Student: The target is ribosome hibernation promoting factor from Alphaproteobacteria.

Target sequence: MEVTMAFRVSGRNLEVGEAMQERITERVRGATTKYFDGGFSGHATIGKDGFGYLTECVVHLDSGVTLEAEGMSADAYDSADKAADNIEKRLRRYKRKRTDHRDGRDKRTVS

Starting antibody Fv, numbered sequentially along each chain: VH: QITLKESGPTLVKPTQTLTLTCTFSGFSASTKGINMSWIRQPPGKALEWLASINLYDMRGYNPSLKSRLTVTKDTSKNQVVLTMTNMDPVDTATYYCARMVRTYFDYWGQGTLVTVSS VL: DIQMTQSPSSLSTSVGDRVTITCRASQDVRNYLAWYQQKPGKAPKLLIYDASRLESGVASRFSGSGSGTDFTFTISSLQPEDVATYFCQQSFYSHFTFGQGTKLEIK

Co-folded model of the target and the binder:
């Protein structure tokens, strides 16, 4: 089953080449499919921020949850990688919360 | 209301280390997209960027002066500190603290004239 | 080492006149160019960013144009309060550099 991808990568006053677009998209897809079974959509924006680059990433899960993260580095590719890493951290936290809440694993539950 | 104010010595001797403090209000240095910066202007001459620091504690320096410059911040005090070693009379200038958004300096302090003389 | 060369170095003209100042970069800086106004004894004030974008609160008589290496700053109708030195600044390269300025006076 193919996960629907409506994920856009754009520049903030910056031309973003195909290699960068593919890199961010693949990182986000990989992180999302690791921790979430549904589809997702979203976008990333990359641009100069002072003497460095800021990548901002927004992921909308089919569950209705929106996750946001960013990455900052002197290198544009590294800023994108950091943003994707931080999205993955948000996804991991999201999965842990849903798993704990949904399974009712508090001490009141006797198996 | 956004304000920036430079403080520190106005007279230093050659070879001494200059330390300047910028105290600001009306915004937080932890705000995304804000870079606190130091820029100087020798009398009658062009502005020269010295250093910037962002909320991620990343620091950028003018390459020609990098070995002499250190920028630090104290977010709890709304302060940014510039240290410049081995001062020389050619370093006589007005030193500005400025806020950088994206890559442009949208708010500046009034500046402080630092004279380097024996 | 991006050199920013402004022209002219000084200019004297009359209230109501159109003022044009140019800035040339030694290398392509795309649209990463700003214009600042500095009145005597005061800090610079940002007027134009991204070559042509007017900063909030800045009068509409100020404008900028250009890209790459050649940029123009214009005051459509000079006012008495516009007496100042004007600077361009490139920010495409992380060693931010400024032009040496154009001093604007009224006859």
């Amino acid at each position: 089953m193919e996960v629907t991808m409506a994920f856009r990568v754009s520049g903030r006053n910056l031309e973003v080449g195909e290699a960068m677009q593919e890199r961010i998209t693949e990182r986000v897809r990989g992180a999302t499919t690791k921790y979430f079974d549904g589809g997702f959509s979203g976008h990333a924006t990359i641009g100069k921020d002072g003497f460095g680059y800021l990548t901002e990433c927004v992921v909308h899960l089919d569950s209705g949850v929106t996750l946001e993260a960013e990455g900052m580095s002197a290198d544009a590719y590294d800023s994108a990688d950091k943003a994707a890493d931080n999205i993955e951290k948000r996804l991991r936290r999201y999965k842990r919360k849903r798993t704990d809440h949904r399974d009712g694993r508090d001490k009141r539950t006797v198996s | 209301q956004i304000t920036l104010k430079e403080s520190g010595p106005t007279l230093v001797k050659p070879t001494q280390t200059l330390t300047l403090t910028c105290t600001f209000s009306g915004f937080s240095a932890s705000t995304k997209g804000i870079n606190m910066s130091w820029i100087r202007q020798p009398p009658g001459k062009a502005l020269e960027w010295l250093a910037s620091i962002n909320l991620y504690d990343m620091r950028g320096y003018n390459p020609s002066l990098k070995s002499r410059l250190t920028v630090t911040k104290d977010t709890s005090k709304n302060q940014v500190v510039l240290t410049m070693t081995n001062m020389d009379p050619v370093d006589t200038a007005t030193y500005y603290c400025a806020r950088m958004v994206r890559t442009y300096f949208d708010y500046w302090g009034q500046g402080t004239l630092v004279t380097v003389s024996s | 080492d991006i050199q920013m060369t402004q022209s002219p170095s000084s200019l004297s003209t009359s209230v109501g006149d159109r003022v044009t100042i140019t800035c040339r970069a030694s290398q392509d800086v795309r649209n990463y160019l700003a214009w600042y106004q500095q009145k005597p004894g005061k800090a610079p004030k940002l007027l134009i960013y991204d070559a042509s974008r007017l900063e909030s609160g800045v009068a509409s008589r100020f404008s900028g144009s250009g890209s790459g290496t050649d940029f123009t700053f214009t005051i459509s109708s000079l006012q008495p309060e516009d007496v100042a030195t004007y600077f361009c600044q490139q920010s495409f390269y992380s060693h931010f550099t400024f032009g040496q300025g154009t001093k604007l006076e009224i006859k």

Tutor: All the structures and binding outcomes we discuss are computed, not measured.

Student: Is heavy-chain G33W a predicted gain, a loss, or neutral for binding?

Tutor: Neutral. In CDR-H1, the glycine only grazes target D49. The tryptophan rests against target L54, and light-chain F96 picks up contact with target G50, but the added packing brings no clear benefit. The starting design remains our baseline.

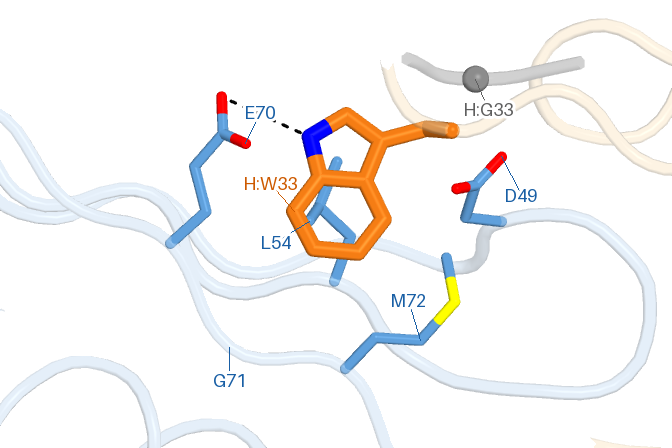
Heavy-chain G33W near target D49, L54, E70 and M72, with the old side chain gray, the new one orange and target residues blue. Only one of the repeated predictions is pictured each time, with dashes for its possible hydrogen bonds; the text follows the consensus of the predictions, so the two can differ.

Student: What does heavy-chain K32H do to the predicted affinity?

Tutor: Lowers it. This CDR-H1 lysine forms salt bridges with target E56 and E70 and lies against L54 and E70. The mutant cannot be placed reliably, but histidine is shorter and mostly uncharged, so it probably serves that acidic pair poorly. The lysine stays.

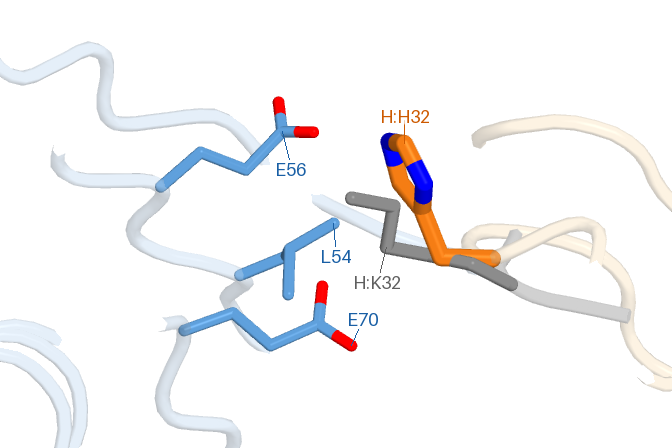
Heavy-chain K32H with target L54, E56 and E70.

Student: Tell me whether heavy-chain N35R affects binding.

Tutor: It seems to: predicted binding weakens sharply. The asparagine, also in CDR-H1, hydrogen-bonds to target D49. Arginine might look like a good partner for an aspartate, yet no dependable bound structure emerges. It may be too large for the space.

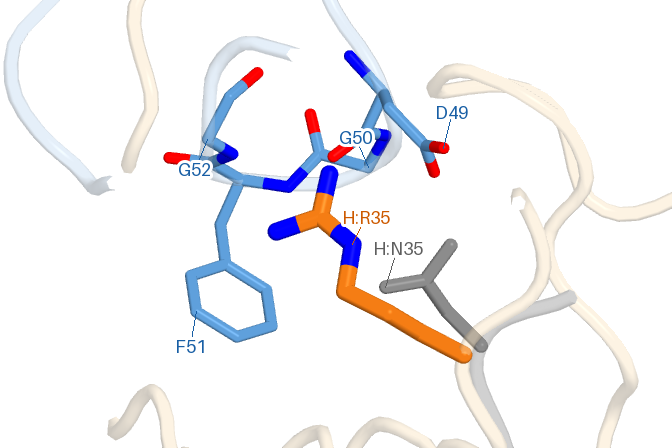
Heavy-chain N35R laid onto the baseline pose, beside target D49, G50, F51 and G52.

Student: Would light-chain S94R tighten or loosen the modelled grip on the target?

Tutor: Tighten it. The CDR-L3 serine sits against target F51. Arginine preserves that contact and also hydrogen-bonds to the backbone of target A74, so its longer reach plausibly explains the gain. This mutant becomes the baseline.

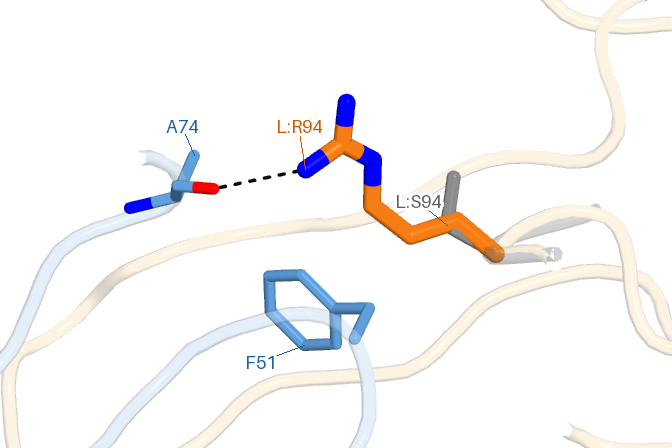
Light-chain S94R with target F51 and A74.

Student: Does heavy-chain N35P retain, exceed, or fall short of the baseline's predicted binding?

Tutor: It falls short. Proline touches target F51 but cannot donate the asparagine's hydrogen bond to D49. Heavy-chain K32 also loses its salt bridge with target E70, and heavy-chain Y56 its contact with target M72, suggesting that the disturbance spreads. The baseline stands.

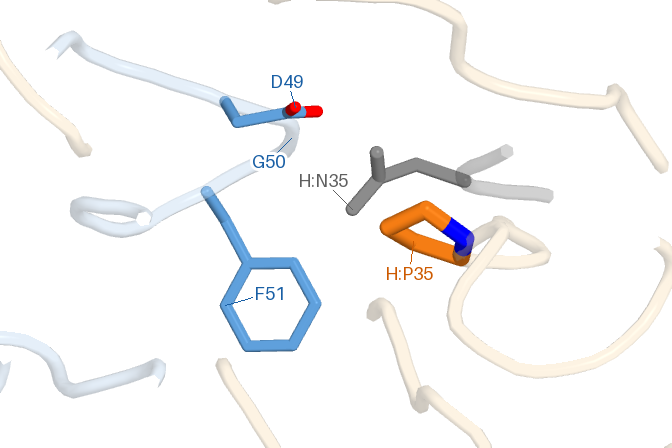
Heavy-chain N35P with target D49, G50 and F51.

Student: True or false: heavy-chain N54Y is predicted to make the antibody a weaker binder.

Tutor: True, much weaker. This CDR-H2 asparagine only brushes target F51 and M72. An aromatic ring could in principle suit those hydrophobic neighbours, but the mutant has no trustworthy pose. Crowding is one possibility, with no contacts to confirm it.

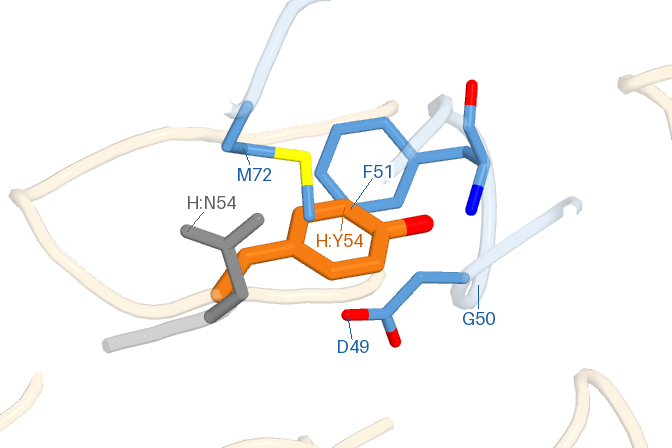
Heavy-chain N54Y laid onto the baseline pose, near target F51 and M72.

Student: Label heavy-chain K32Y/R102Q as a gain, a loss, or neutral.

Tutor: A large predicted loss. In the baseline, heavy-chain K32 makes a salt bridge with target E70, while R102 in CDR-H3 shares a backbone-to-backbone hydrogen bond with target G50. The mutant's placement is uncertain. Removing two positive charges near acidic target residues may hurt, but the blame cannot be divided between the replacements.

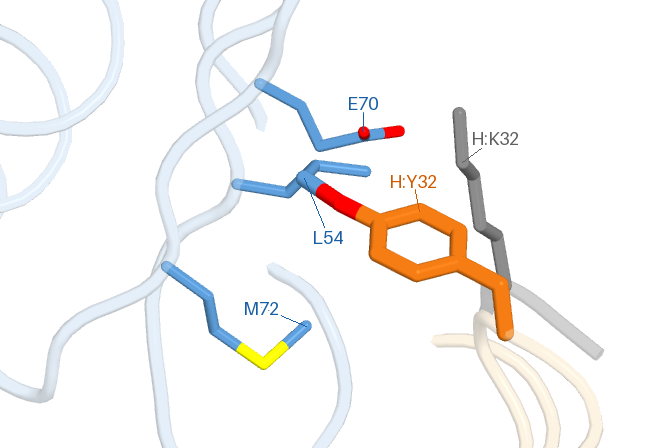
Heavy-chain K32Y with target L54, E70 and M72.

Student: What does heavy-chain N35S do to the computed affinity?

Tutor: Lowers it. Serine gives up the hydrogen bond to target D49 and contacts F51 instead, and heavy-chain N54 also settles against that ring. Apparently this packing does not make up for the lost bond here, so the baseline keeps its asparagine.

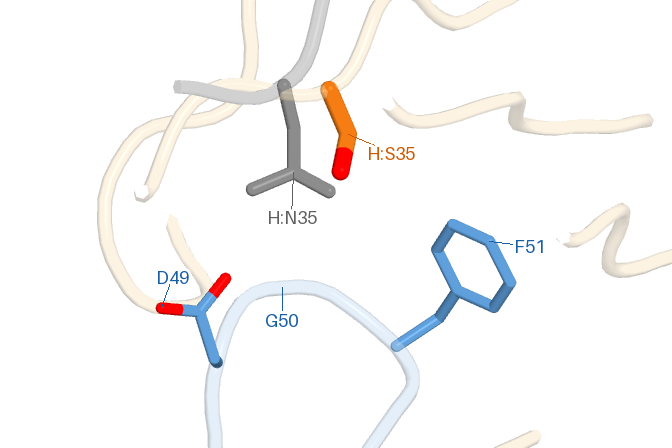
Heavy-chain N35S with target D49, G50 and F51.

Student: Tell me whether heavy-chain K32N changes how the antibody binds.

Tutor: It seems to: modelled binding becomes far weaker. A short, neutral asparagine cannot reproduce the lysine's salt bridge with target E70, and the mutant yields no reliable structure. Together with the histidine result, this suggests that the position needs positive charge, reach, or both.

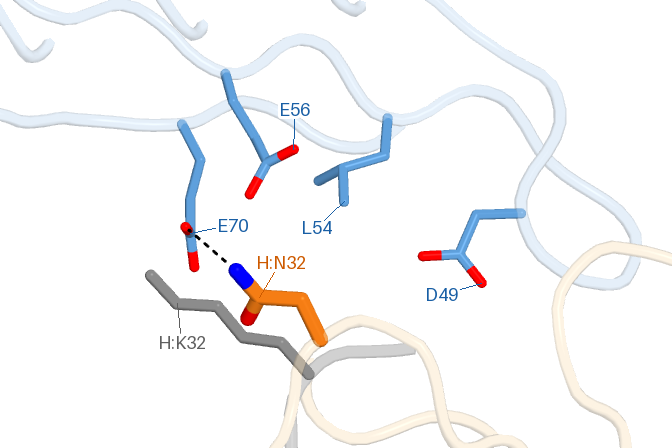
Heavy-chain K32N with target D49, L54, E56 and E70.

Student: Would heavy-chain G33L tighten or loosen the predicted grip?

Tutor: Loosen it. Where glycine skims target D49, leucine leans on L54, and heavy-chain N35 loses its hydrogen bond to target D49. Tryptophan reaches the same L54 without that loss and comes out neutral, so the disrupted neighbour is a likelier cause than bulk alone. The glycine stays.

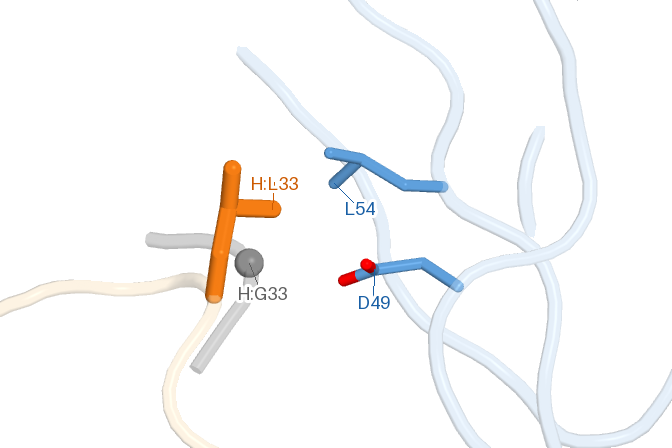
Heavy-chain G33L with target D49 and L54.

Student: Determine whether heavy-chain N35F retains, exceeds, or falls short of the baseline's binding.

Tutor: It is predicted to fall far short. Phenylalanine presses against target D49, G50 and F51, and heavy-chain T103 gains contact with target G50. However, the aspartate now faces a nonpolar ring in place of a hydrogen-bond donor, which is probably costly. As with arginine, a large side chain seems unwelcome here.

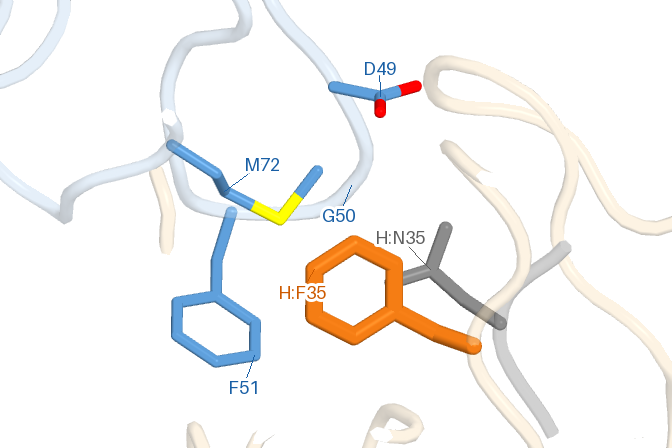
Heavy-chain N35F with target D49, G50, F51 and M72.

Student: True or false: heavy-chain G60A weakens predicted binding.

Tutor: False, it is predicted to strengthen it. This CDR-H2 glycine hardly reaches target F51, whereas alanine packs against the ring, and heavy-chain N54 now does too. The added methyl group probably fills a small hydrophobic gap. The replacement joins light-chain S94R in the baseline.

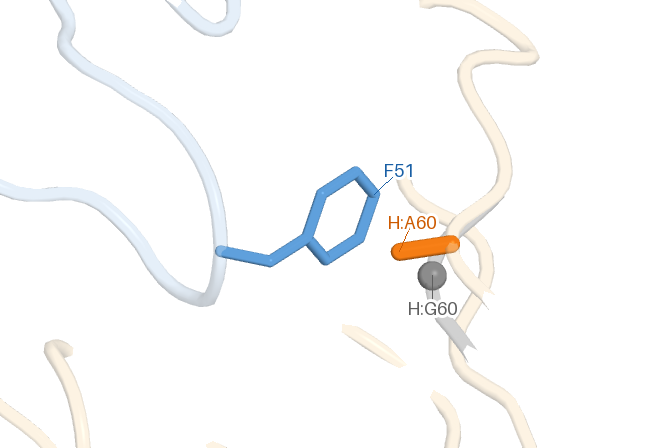
Heavy-chain G60A with target F51.

Student: Is heavy-chain N35T/V101Y a gain, a loss, or neutral?

Tutor: A predicted gain. Threonine trades the asparagine's hydrogen bond with target D49 for contact with F51. Position 101, in CDR-H3, has no consistent target contact as either valine or tyrosine. Its neighbour, heavy-chain R102, gains a salt bridge with target D49 and lies against target R12 despite their like charges. Heavy-chain N54 loses its packing against target F51.

Student: Why is losing the bond to D49 tolerable in this mutant?

Tutor: Perhaps because heavy-chain R102 takes over as the aspartate's partner, which is not seen with proline, serine or phenylalanine at position 35. Neither replacement appears alone, so neither can take the credit. Both enter the baseline.

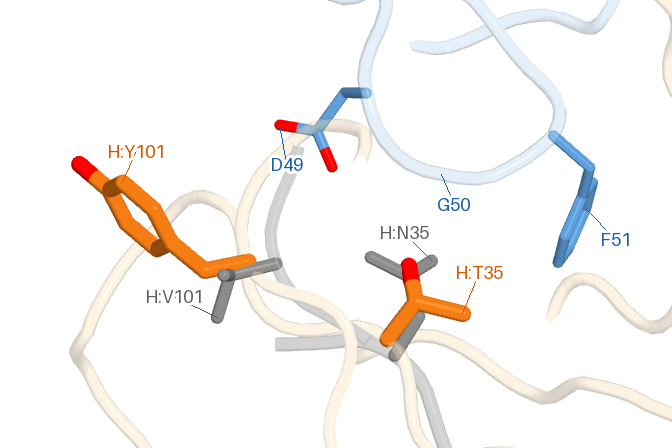
Heavy-chain N35T/V101Y with target D49, G50 and F51.

Student: What does heavy-chain R102E do to the expected affinity?

Tutor: Lowers it greatly. The backbone hydrogen bond to target G50 survives, but the salt bridge with D49 and the contact with R12 disappear, and light-chain F96 comes away from target G50. Glutamate might seem a better match for target R12, yet it forms no bridge there and probably repels D49. The arginine stays.

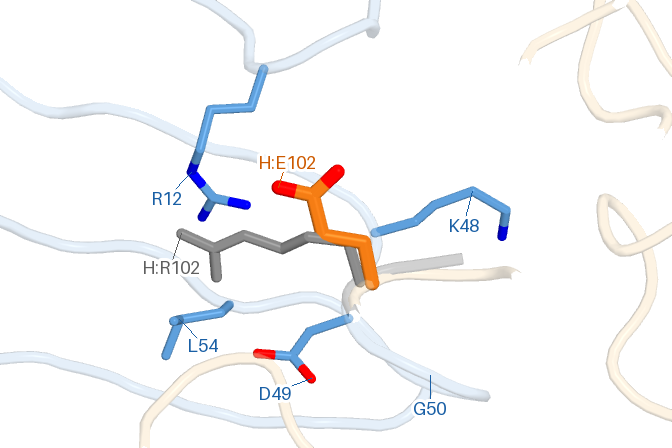
Heavy-chain R102E with target R12, K48, D49 and G50.

Student: Tell me whether light-chain Y32Q affects binding.

Tutor: It seems to: predicted binding drops steeply. This CDR-L1 tyrosine hydrogen-bonds to the backbone of target N13 and lies along K48. Glutamine makes only glancing contact with either, and light-chain F96 again loses target G50. The ring likely supplies both a packing surface and the reach to position its hydroxyl.

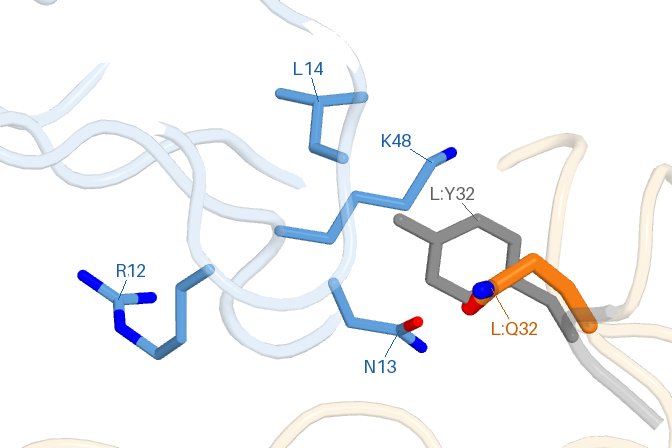
Light-chain Y32Q with target R12, N13, L14 and K48.

Student: Would heavy-chain S52I tighten or loosen the modelled grip?

Tutor: Loosen it, by a lot. The CDR-H2 serine already fits against target F51, and the mutant has no convincing bound arrangement. Although isoleucine is hydrophobic, its branched side chain may need more room than the site offers. The baseline is unchanged.

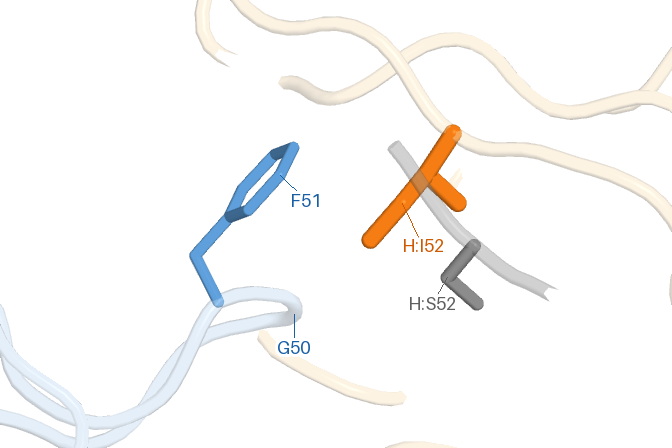
Heavy-chain S52I with target G50 and F51.

Student: Which design comes out best overall?

Tutor: The one carrying light-chain S94R and heavy-chain N35T/G60A/V101Y. Its predicted binding is far better than the starting design's, and its interface is modelled with confidence.

Its sequence: VH: QITLKESGPTLVKPTQTLTLTCTFSGFSASTKGITMSWIRQPPGKALEWLASINLYDMRAYNPSLKSRLTVTKDTSKNQVVLTMTNMDPVDTATYYCARMYRTYFDYWGQGTLVTVSS VL: DIQMTQSPSSLSTSVGDRVTITCRASQDVRNYLAWYQQKPGKAPKLLIYDASRLESGVASRFSGSGSGTDFTFTISSLQPEDVATYFCQQSFYRHFTFGQGTKLEIK

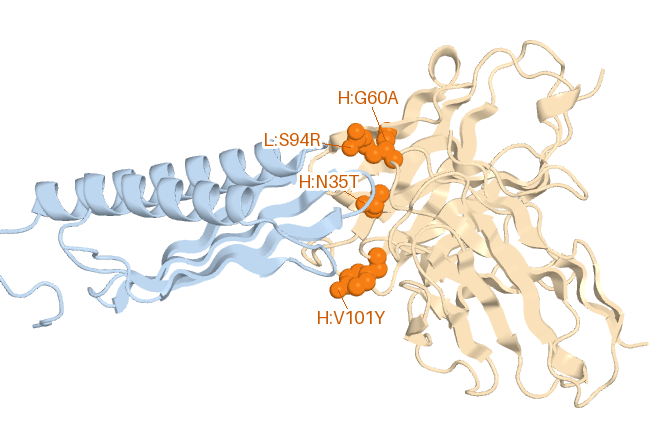
The whole final complex, with the target pale blue, the antibody pale orange and the side chains that differ from the start as orange spheres.

Student: So what does this target want from a binder?

Tutor: The predictions favor a close fit around target F51, provided by heavy-chain T35, S52, M58 and A60 and light-chain R94 and F96. A methyl group at heavy-chain 60 helps, as does arginine at light-chain 94, although its hydrogen bond to target A74 is absent from the final model.

They also favor long, positive side chains facing the target's acids: heavy-chain K32 for E56 and E70, and heavy-chain R102 for D49, a pairing that appears with N35T/V101Y. Light-chain 32 does better as tyrosine, spanning target N13 and K48. Heavy-chain Y56 on target E70 and M72, and light-chain N31 and D50 on target N13, also form part of the interface, though no mutant probes them.

The predictions argue against removing those positive charges, leaving target D49 without a polar partner, or putting bulky residues at heavy-chain 35, 52 and 54. Extra contact alone does not ensure a better design.